Engineer: The target is a methyltransferase domain-containing protein from the Bacteroidota/Chlorobiota group, possibly a single domain of it: MPSALRKWAYAHSGPLLKPASLFAWFFYSRFSDKIRLIIGSGDTLYKGWFPTDIKTLDLTNKKDFRRYFKKRKIDLVLIEHVLEHLEIADIEMMAQNIKEFANPNINIRVAVPDGFHADQAYIDHVRPGGTGPAADEHKHLFNYRSLSEIFVKFGYGFNLIEYWDEDRNFHSTYKNDDEKGHIKRCFLNHRKNKDGKPNYTSLIIDFYLTQP

The starting nanobody, numbered sequentially, is: QVQLVESGGGLVQAGDSLRLSCAASGRTLDNFQVAWFRQAPGKEREFVAAIVIPLKKTYYADSVRGRFTISKDNAKNTVNLRMNSLKSEDTAIYYCAASERIPPLLVAPAEAYDYWGQGTQVTVSS

Analyst: All structures and binding effects here are computed, and only experiments could confirm them.

Engineer: The first round changes the binder by Asp30→Leu + Leu55→Asp + Arg101→Ser + Pro103→Leu. What did those residues touch?

Analyst: On the target, Asp30 meets Tyr163 and His171, Leu55 meets Arg145, and Arg101 meets Tyr208, which Pro103 only grazes. Predicted affinity falls sharply. No reliable binding pose emerges, so the cause can't be assigned.

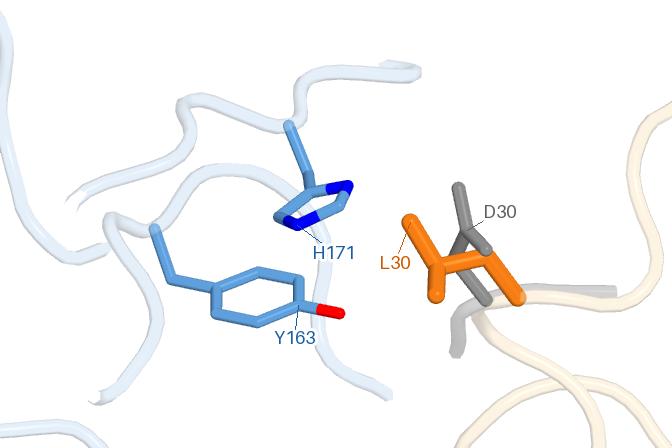
Asp30→Leu beside target Tyr163 and His171, with the old side chain gray, the new one orange and target residues blue. Throughout, dashed lines are the polar contacts of just the one model drawn; a bond that most other predictions lack is treated as absent in the text.

Engineer: What about Lys56→Trp + Pro104→Ser?

Analyst: Lys56 forms a salt bridge with target Asp167, and Pro104 in CDR3 rests on the target's Gly155–Gly157 stretch. The predicted loss is large, with no settled pose. Removing either the charge pair or proline's rigidity could be responsible.

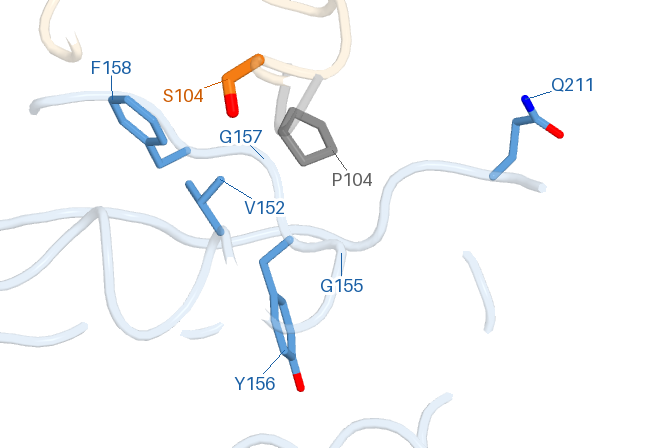
Pro104→Ser near target Gly155, Tyr156 and Gly157.

Engineer: And Asn31→Thr + Pro104→Asn?

Analyst: Asn31 in CDR1 hydrogen-bonds to the target's Leu160 backbone and touches its Tyr163; Pro104 sits as before. This variant is far less likely to bind, by the model. Asn104 bonds to the backbone of target Gly155 and Leu209, but Thr31 loses its bond, as does CDR2's backbone at target Tyr144 and Arg145. The new bonds apparently don't compensate.

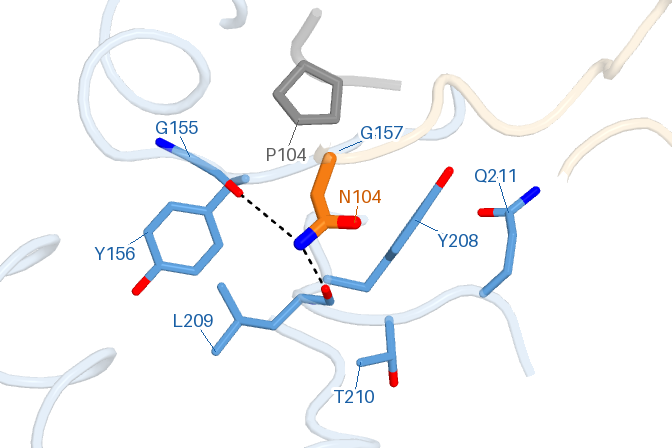
Pro104→Asn with target Gly155, Tyr156 and Leu209.

Engineer: Next is Leu55→Phe + Ile102→Val.

Analyst: Leu55 lies against the target's helical Arg145. Ile102 pairs backbone to backbone with target strand residue Phe158, packs against it and bonds to target Tyr208. Predicted affinity falls steeply, and the pose is uncertain. Phenylalanine may be too bulky, or valine too short.

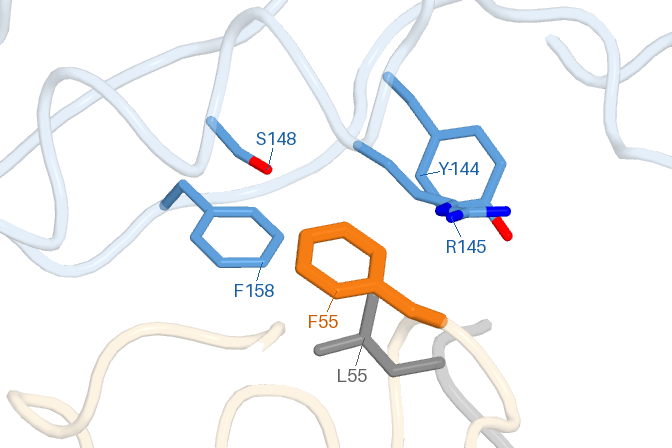
Leu55→Phe beside target Arg145 and Phe158.

Engineer: How does Asp30→Leu + Glu111→Arg fare?

Analyst: Asp30 has a backbone bond to target Tyr163 and leans on target His171; Glu111 makes no lasting contact. This is a predicted gain, and it becomes the incumbent. Leu30 packs against target Tyr163, Asp165 and His171, while binder Pro54 settles onto target Tyr144 and Phe158. Leucine plausibly suits the aromatic surface and removes a negative charge near Asp165. Arg111 stays out of contact, though its charge could contribute.

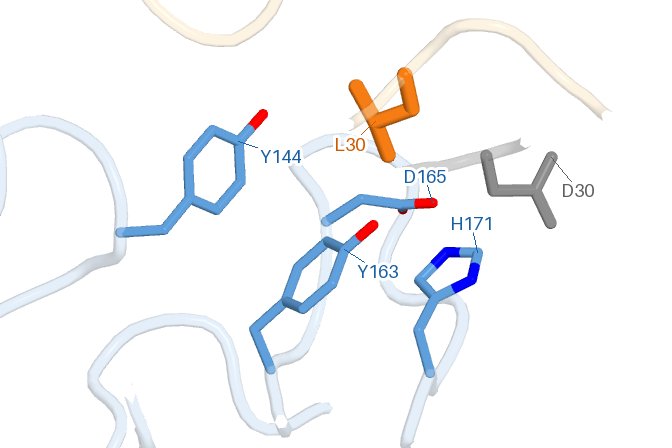
Asp30→Leu among target Tyr163, Asp165 and His171.

Engineer: From that incumbent, Leu30→Asp + Pro103→Ser + Pro104→Leu + Ala112→Asn?

Analyst: Leu30 holds the patch just described, Pro103 skims the surface, Pro104 covers target Gly157 and Tyr208–Thr210, and Ala112's backbone bonds to target Gln211. A large predicted loss follows. The pose shifts: Asp30 keeps only His171, Leu104 moves to target Val152 and Phe158, and Asn112 loses contact. Replacing both prolines may loosen CDR3.

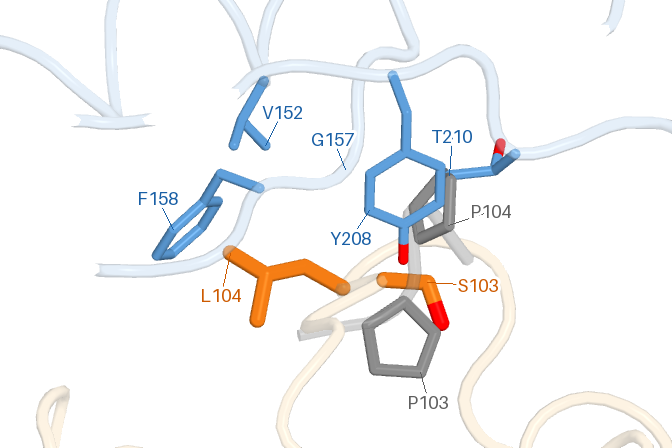
Pro104→Leu + Pro103→Ser near target Val152, Phe158 and Tyr208.

Engineer: What does Leu55→Asp + Pro104→Asn do?

Analyst: Leu55 now touches target Arg145, Glu149 and Phe158, and Pro104 still covers target Gly157 and Tyr208–Thr210. By the model, binding becomes much less likely, with no dependable pose. Aspartate might pair with Arg145, but it could also repel Glu149, and it offers Phe158 little nonpolar surface.

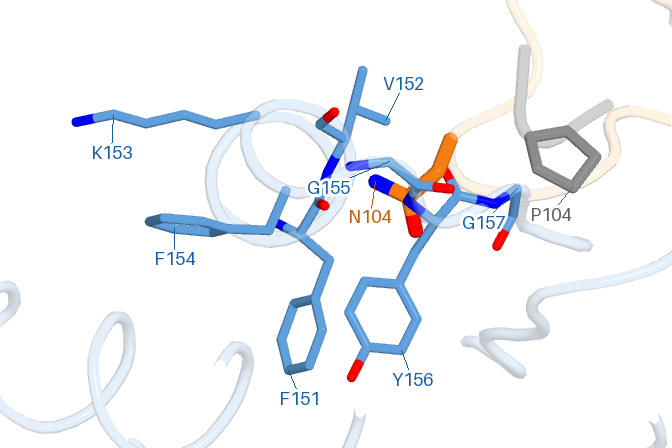
Pro104→Asn near target Val152 and Gly155–Gly157.

Engineer: And Arg101→Val + Ile102→Met?

Analyst: Arg101 touches target Asn159 and Pro212, close to the like charge of target Lys180. Ile102 makes the strand pairing with target Phe158. Predicted affinity falls heavily and no clear pose remains. Changing these neighbors together may disturb that pairing.

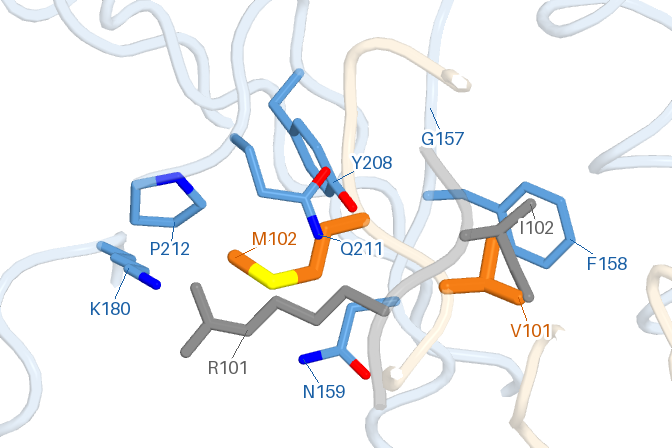
Arg101→Val + Ile102→Met near target Phe158, Asn159 and Lys180.

Engineer: Then Leu30→Gln + Leu55→Val + Pro103→Leu + Ala112→Lys?

Analyst: The two leucines cover the target's Tyr163 patch and helix, Pro103 is marginal, and Ala112 bonds to target Gln211. The predicted loss is again large, without a trustworthy pose. Less nonpolar surface at binder positions 30 and 55 is one possible cause.

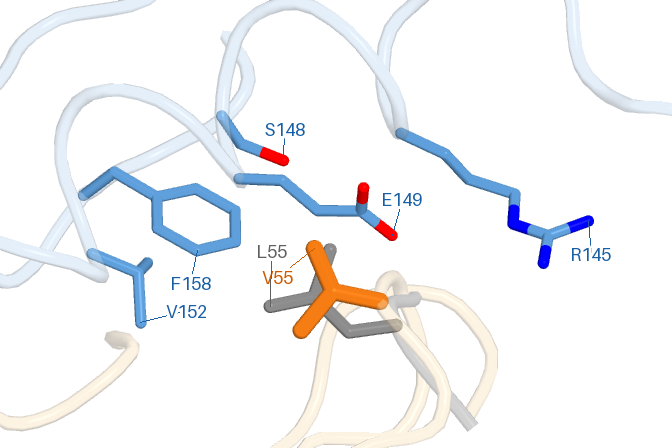
Leu55→Val beside target Arg145, Glu149 and Phe158.

Engineer: What about Leu30→Asn + Asn31→Pro + Pro103→Ala + Pro104→Leu?

Analyst: Leu30 lies on target Tyr163, Asn31 bonds to target Asn159 and Leu160, and the prolines sit by target Gly157 and Tyr208. Predicted affinity falls. In a shifted pose, Asn30 trades its packing for a bond to target Asp165, and Pro31 rests on Leu160 and Tyr163. Ala103 reaches target Thr210, and Leu104 touches only target Val152. Lost packing at either loop could explain it.

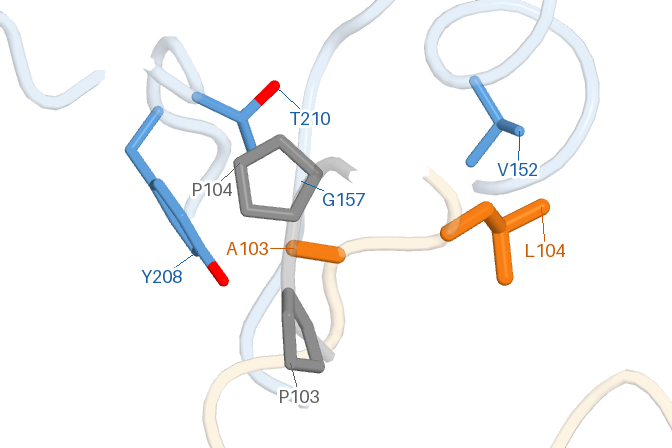
Pro104→Leu + Pro103→Ala near target Val152 and Thr210.

Engineer: Next, Asn31→Gln + Leu55→Phe + Ser99→Asp + Ile102→Lys.

Analyst: On the target, Asn31 bonds to Asn159 and Leu160, Leu55 meets the helix, Ser99 bonds to Gln211, and Ile102 pairs with Phe158. The variant is far less likely to bind, by the model, and has no convincing pose. A charged lysine probably suits Phe158 poorly, though three other changes cloud that reading.

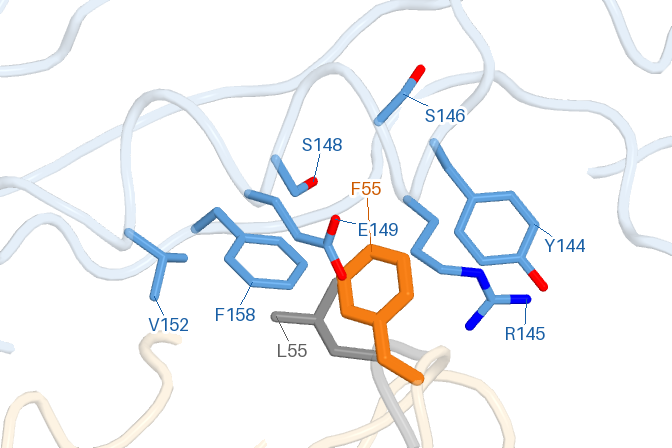
Leu55→Phe among target Arg145, Glu149 and Phe158.

Engineer: And Leu30→Trp + Asn31→Ser + Ser99→Gly + Pro104→Trp?

Analyst: Leu30 and Pro104 supply packing, around target Tyr163 and Tyr208 respectively, while Asn31 and Ser99 make the bonds just mentioned. This brings a large predicted loss and an unresolved pose. The tryptophans may not fit, and glycine may make CDR3 too flexible.

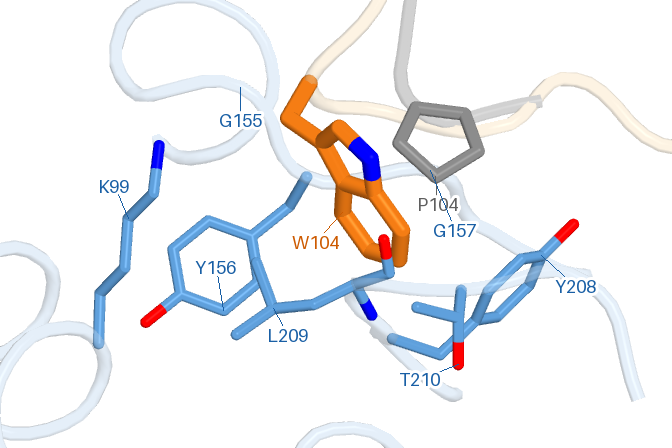
Pro104→Trp near target Gly157 and Tyr208–Thr210.

Engineer: How about Ile53→Val + Arg101→Lys?

Analyst: Ile53 has no stable target contact; Arg101 touches target Asn159 and Pro212, near target Lys180. Predicted affinity rises, so both substitutions enter the incumbent. Lys101 keeps Pro212, adds a backbone bond to target Gln211 and no longer sits close to Lys180, which may ease repulsion. Val53 remains out of contact but could shape CDR2. The gain comes despite binder Asn31 losing both hydrogen bonds.

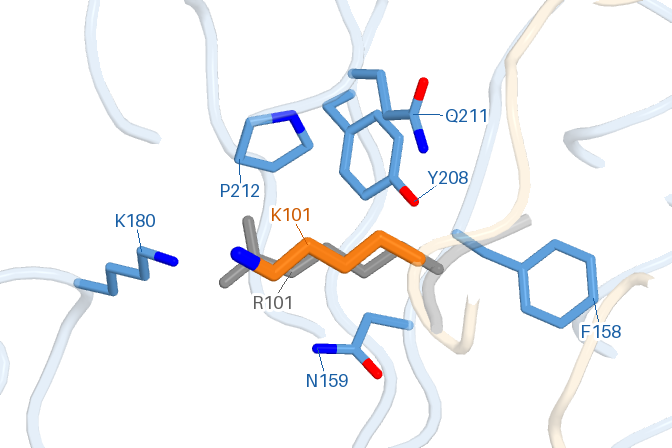
Arg101→Lys with target Lys180, Gln211 and Pro212.

Engineer: On that background, Asn31→Pro + Gln33→Met + Leu55→Ile + Pro103→Ser?

Analyst: Asn31 now only packs on target Leu160, and Leu55 touches target Arg145 and Phe158. Gln33 makes no regular contact, and Pro103 hardly any. The model finds this design more likely to bind, and it becomes the incumbent. Pro31 covers target Leu160 and Tyr163, and Ile55 moves to target Glu149 and Val152. Met33 and Ser103 only brush the surface. Better nonpolar fit may outweigh the loss of binder Lys56's salt bridge to target Glu166, but no substitution is isolated.

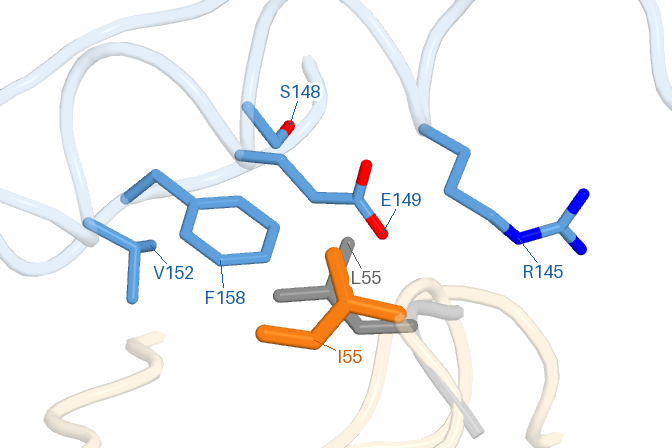
Leu55→Ile beside target Glu149, Val152 and Phe158.

Engineer: What follows from Pro54→Leu + Ile102→Thr?

Analyst: Pro54 nestles among target Tyr144, Phe158 and Leu160, its backbone bonding to target Arg145. Ile102 also holds Phe158. Predicted affinity falls drastically, leaving no credible pose. Both changes affect the same hydrophobic patch, where leucine may crowd and threonine may be too small and polar.

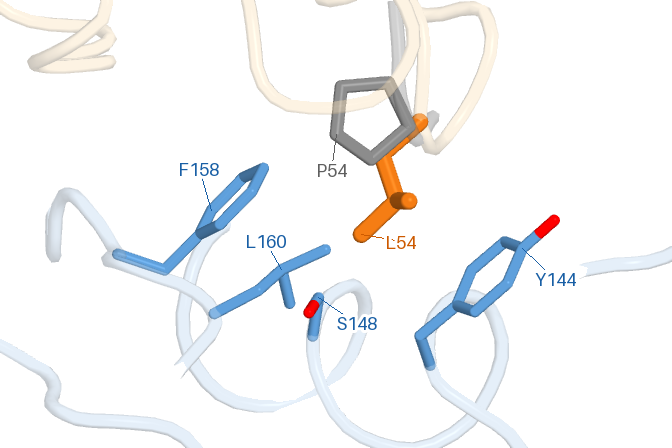
Pro54→Leu among target Tyr144, Phe158 and Leu160.

Engineer: And Pro54→Tyr + Ile55→Leu?

Analyst: Pro54 occupies that patch, and Ile55 lies on target Glu149 and Val152. The predicted loss is large, and the pose is undetermined. Earlier incumbents tolerated Leu55, so the bulky tyrosine is the likelier cause.

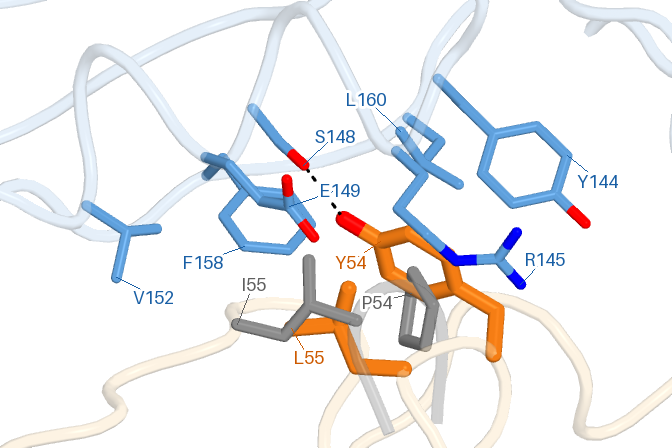
Pro54→Tyr + Ile55→Leu near target Tyr144, Val152 and Phe158.

Engineer: What about Met33→Glu + Val52→Leu?

Analyst: Met33 grazes target Gln211, and Val52 packs against target Phe158. Binding is much less likely, by the model. The pose moves, neither new residue holds a contact, and binder Pro31 and Lys101 lose their packing and backbone bond respectively. The longer leucine or the added charge may displace the loops.

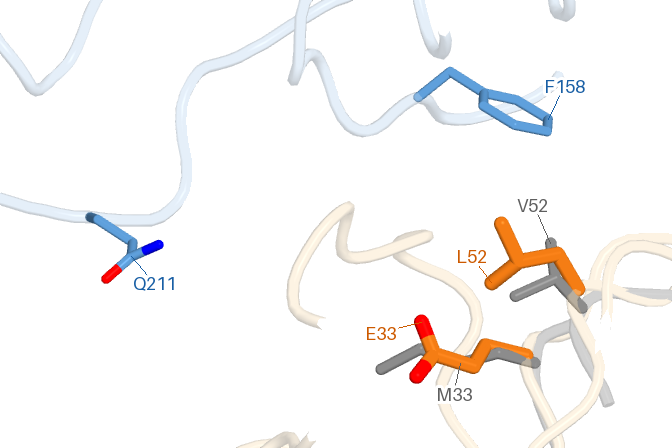
Val52→Leu + Met33→Glu with target Phe158 and Gln211.

Engineer: And Ile102→Met + Ala112→Asn?

Analyst: Ile102 engages target Phe158 and Tyr208, and Ala112's backbone bonds to target Gln211. The result is a predicted loss. Met102 preserves isoleucine's contacts, while Asn112 loses its bond. That missing bond may matter, as may methionine's greater flexibility.

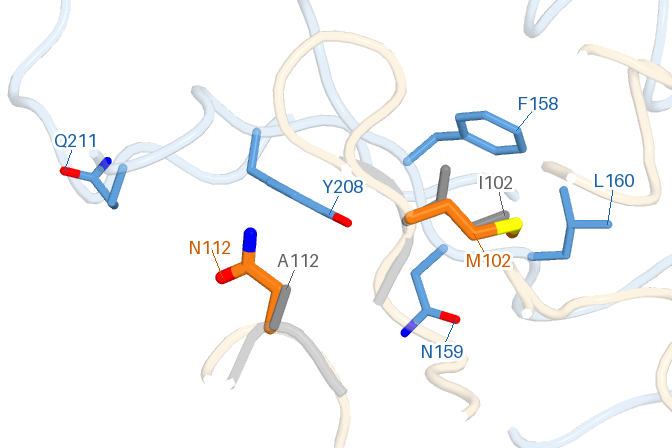
Ile102→Met + Ala112→Asn near target Phe158, Tyr208 and Gln211.

Engineer: Which design is best overall?

Analyst: The incumbent from round 14, with a large predicted gain over the start and a confidently modelled interface. It carries Asp30→Leu + Asn31→Pro + Gln33→Met + Ile53→Val + Leu55→Ile + Arg101→Lys + Pro103→Ser + Glu111→Arg.

Its sequence is: QVQLVESGGGLVQAGDSLRLSCAASGRTLLPFMVAWFRQAPGKEREFVAAIVVPIKKTYYADSVRGRFTISKDNAKNTVNLRMNSLKSEDTAIYYCAASEKISPLLVAPARAYDYWGQGTQVTVSS

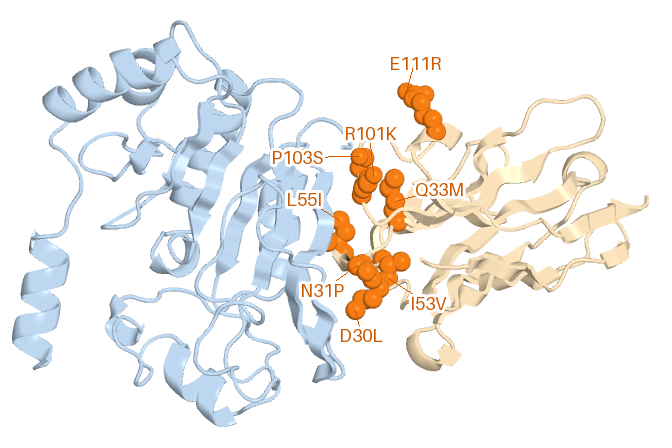
The whole final complex, with the target pale blue, the binder pale orange and side chains that differ from the start as orange spheres.

Engineer: So what does this target want from a binder?

Analyst: The predictions favor compact nonpolar side chains around the target's Phe158: binder Val52, Pro54 and Ile102, the last also pairing with the strand's backbone. They favor binder Leu30 and Pro31 over target Tyr144, Leu160, Tyr163 and Asp165, and binder Ile55 and Pro104 against the target helix at Val152. Binder Lys101 and Ala112 add backbone bonds to target Gln211.

Every variant replacing binder Pro54, Ile102 or Pro104 shows a predicted loss, as does every one with aspartate or phenylalanine at position 55. Because substitutions always came in groups, these are patterns and not isolated effects. They argue for preserving loop shape and avoiding bulky aromatics or new charges in the hydrophobic center.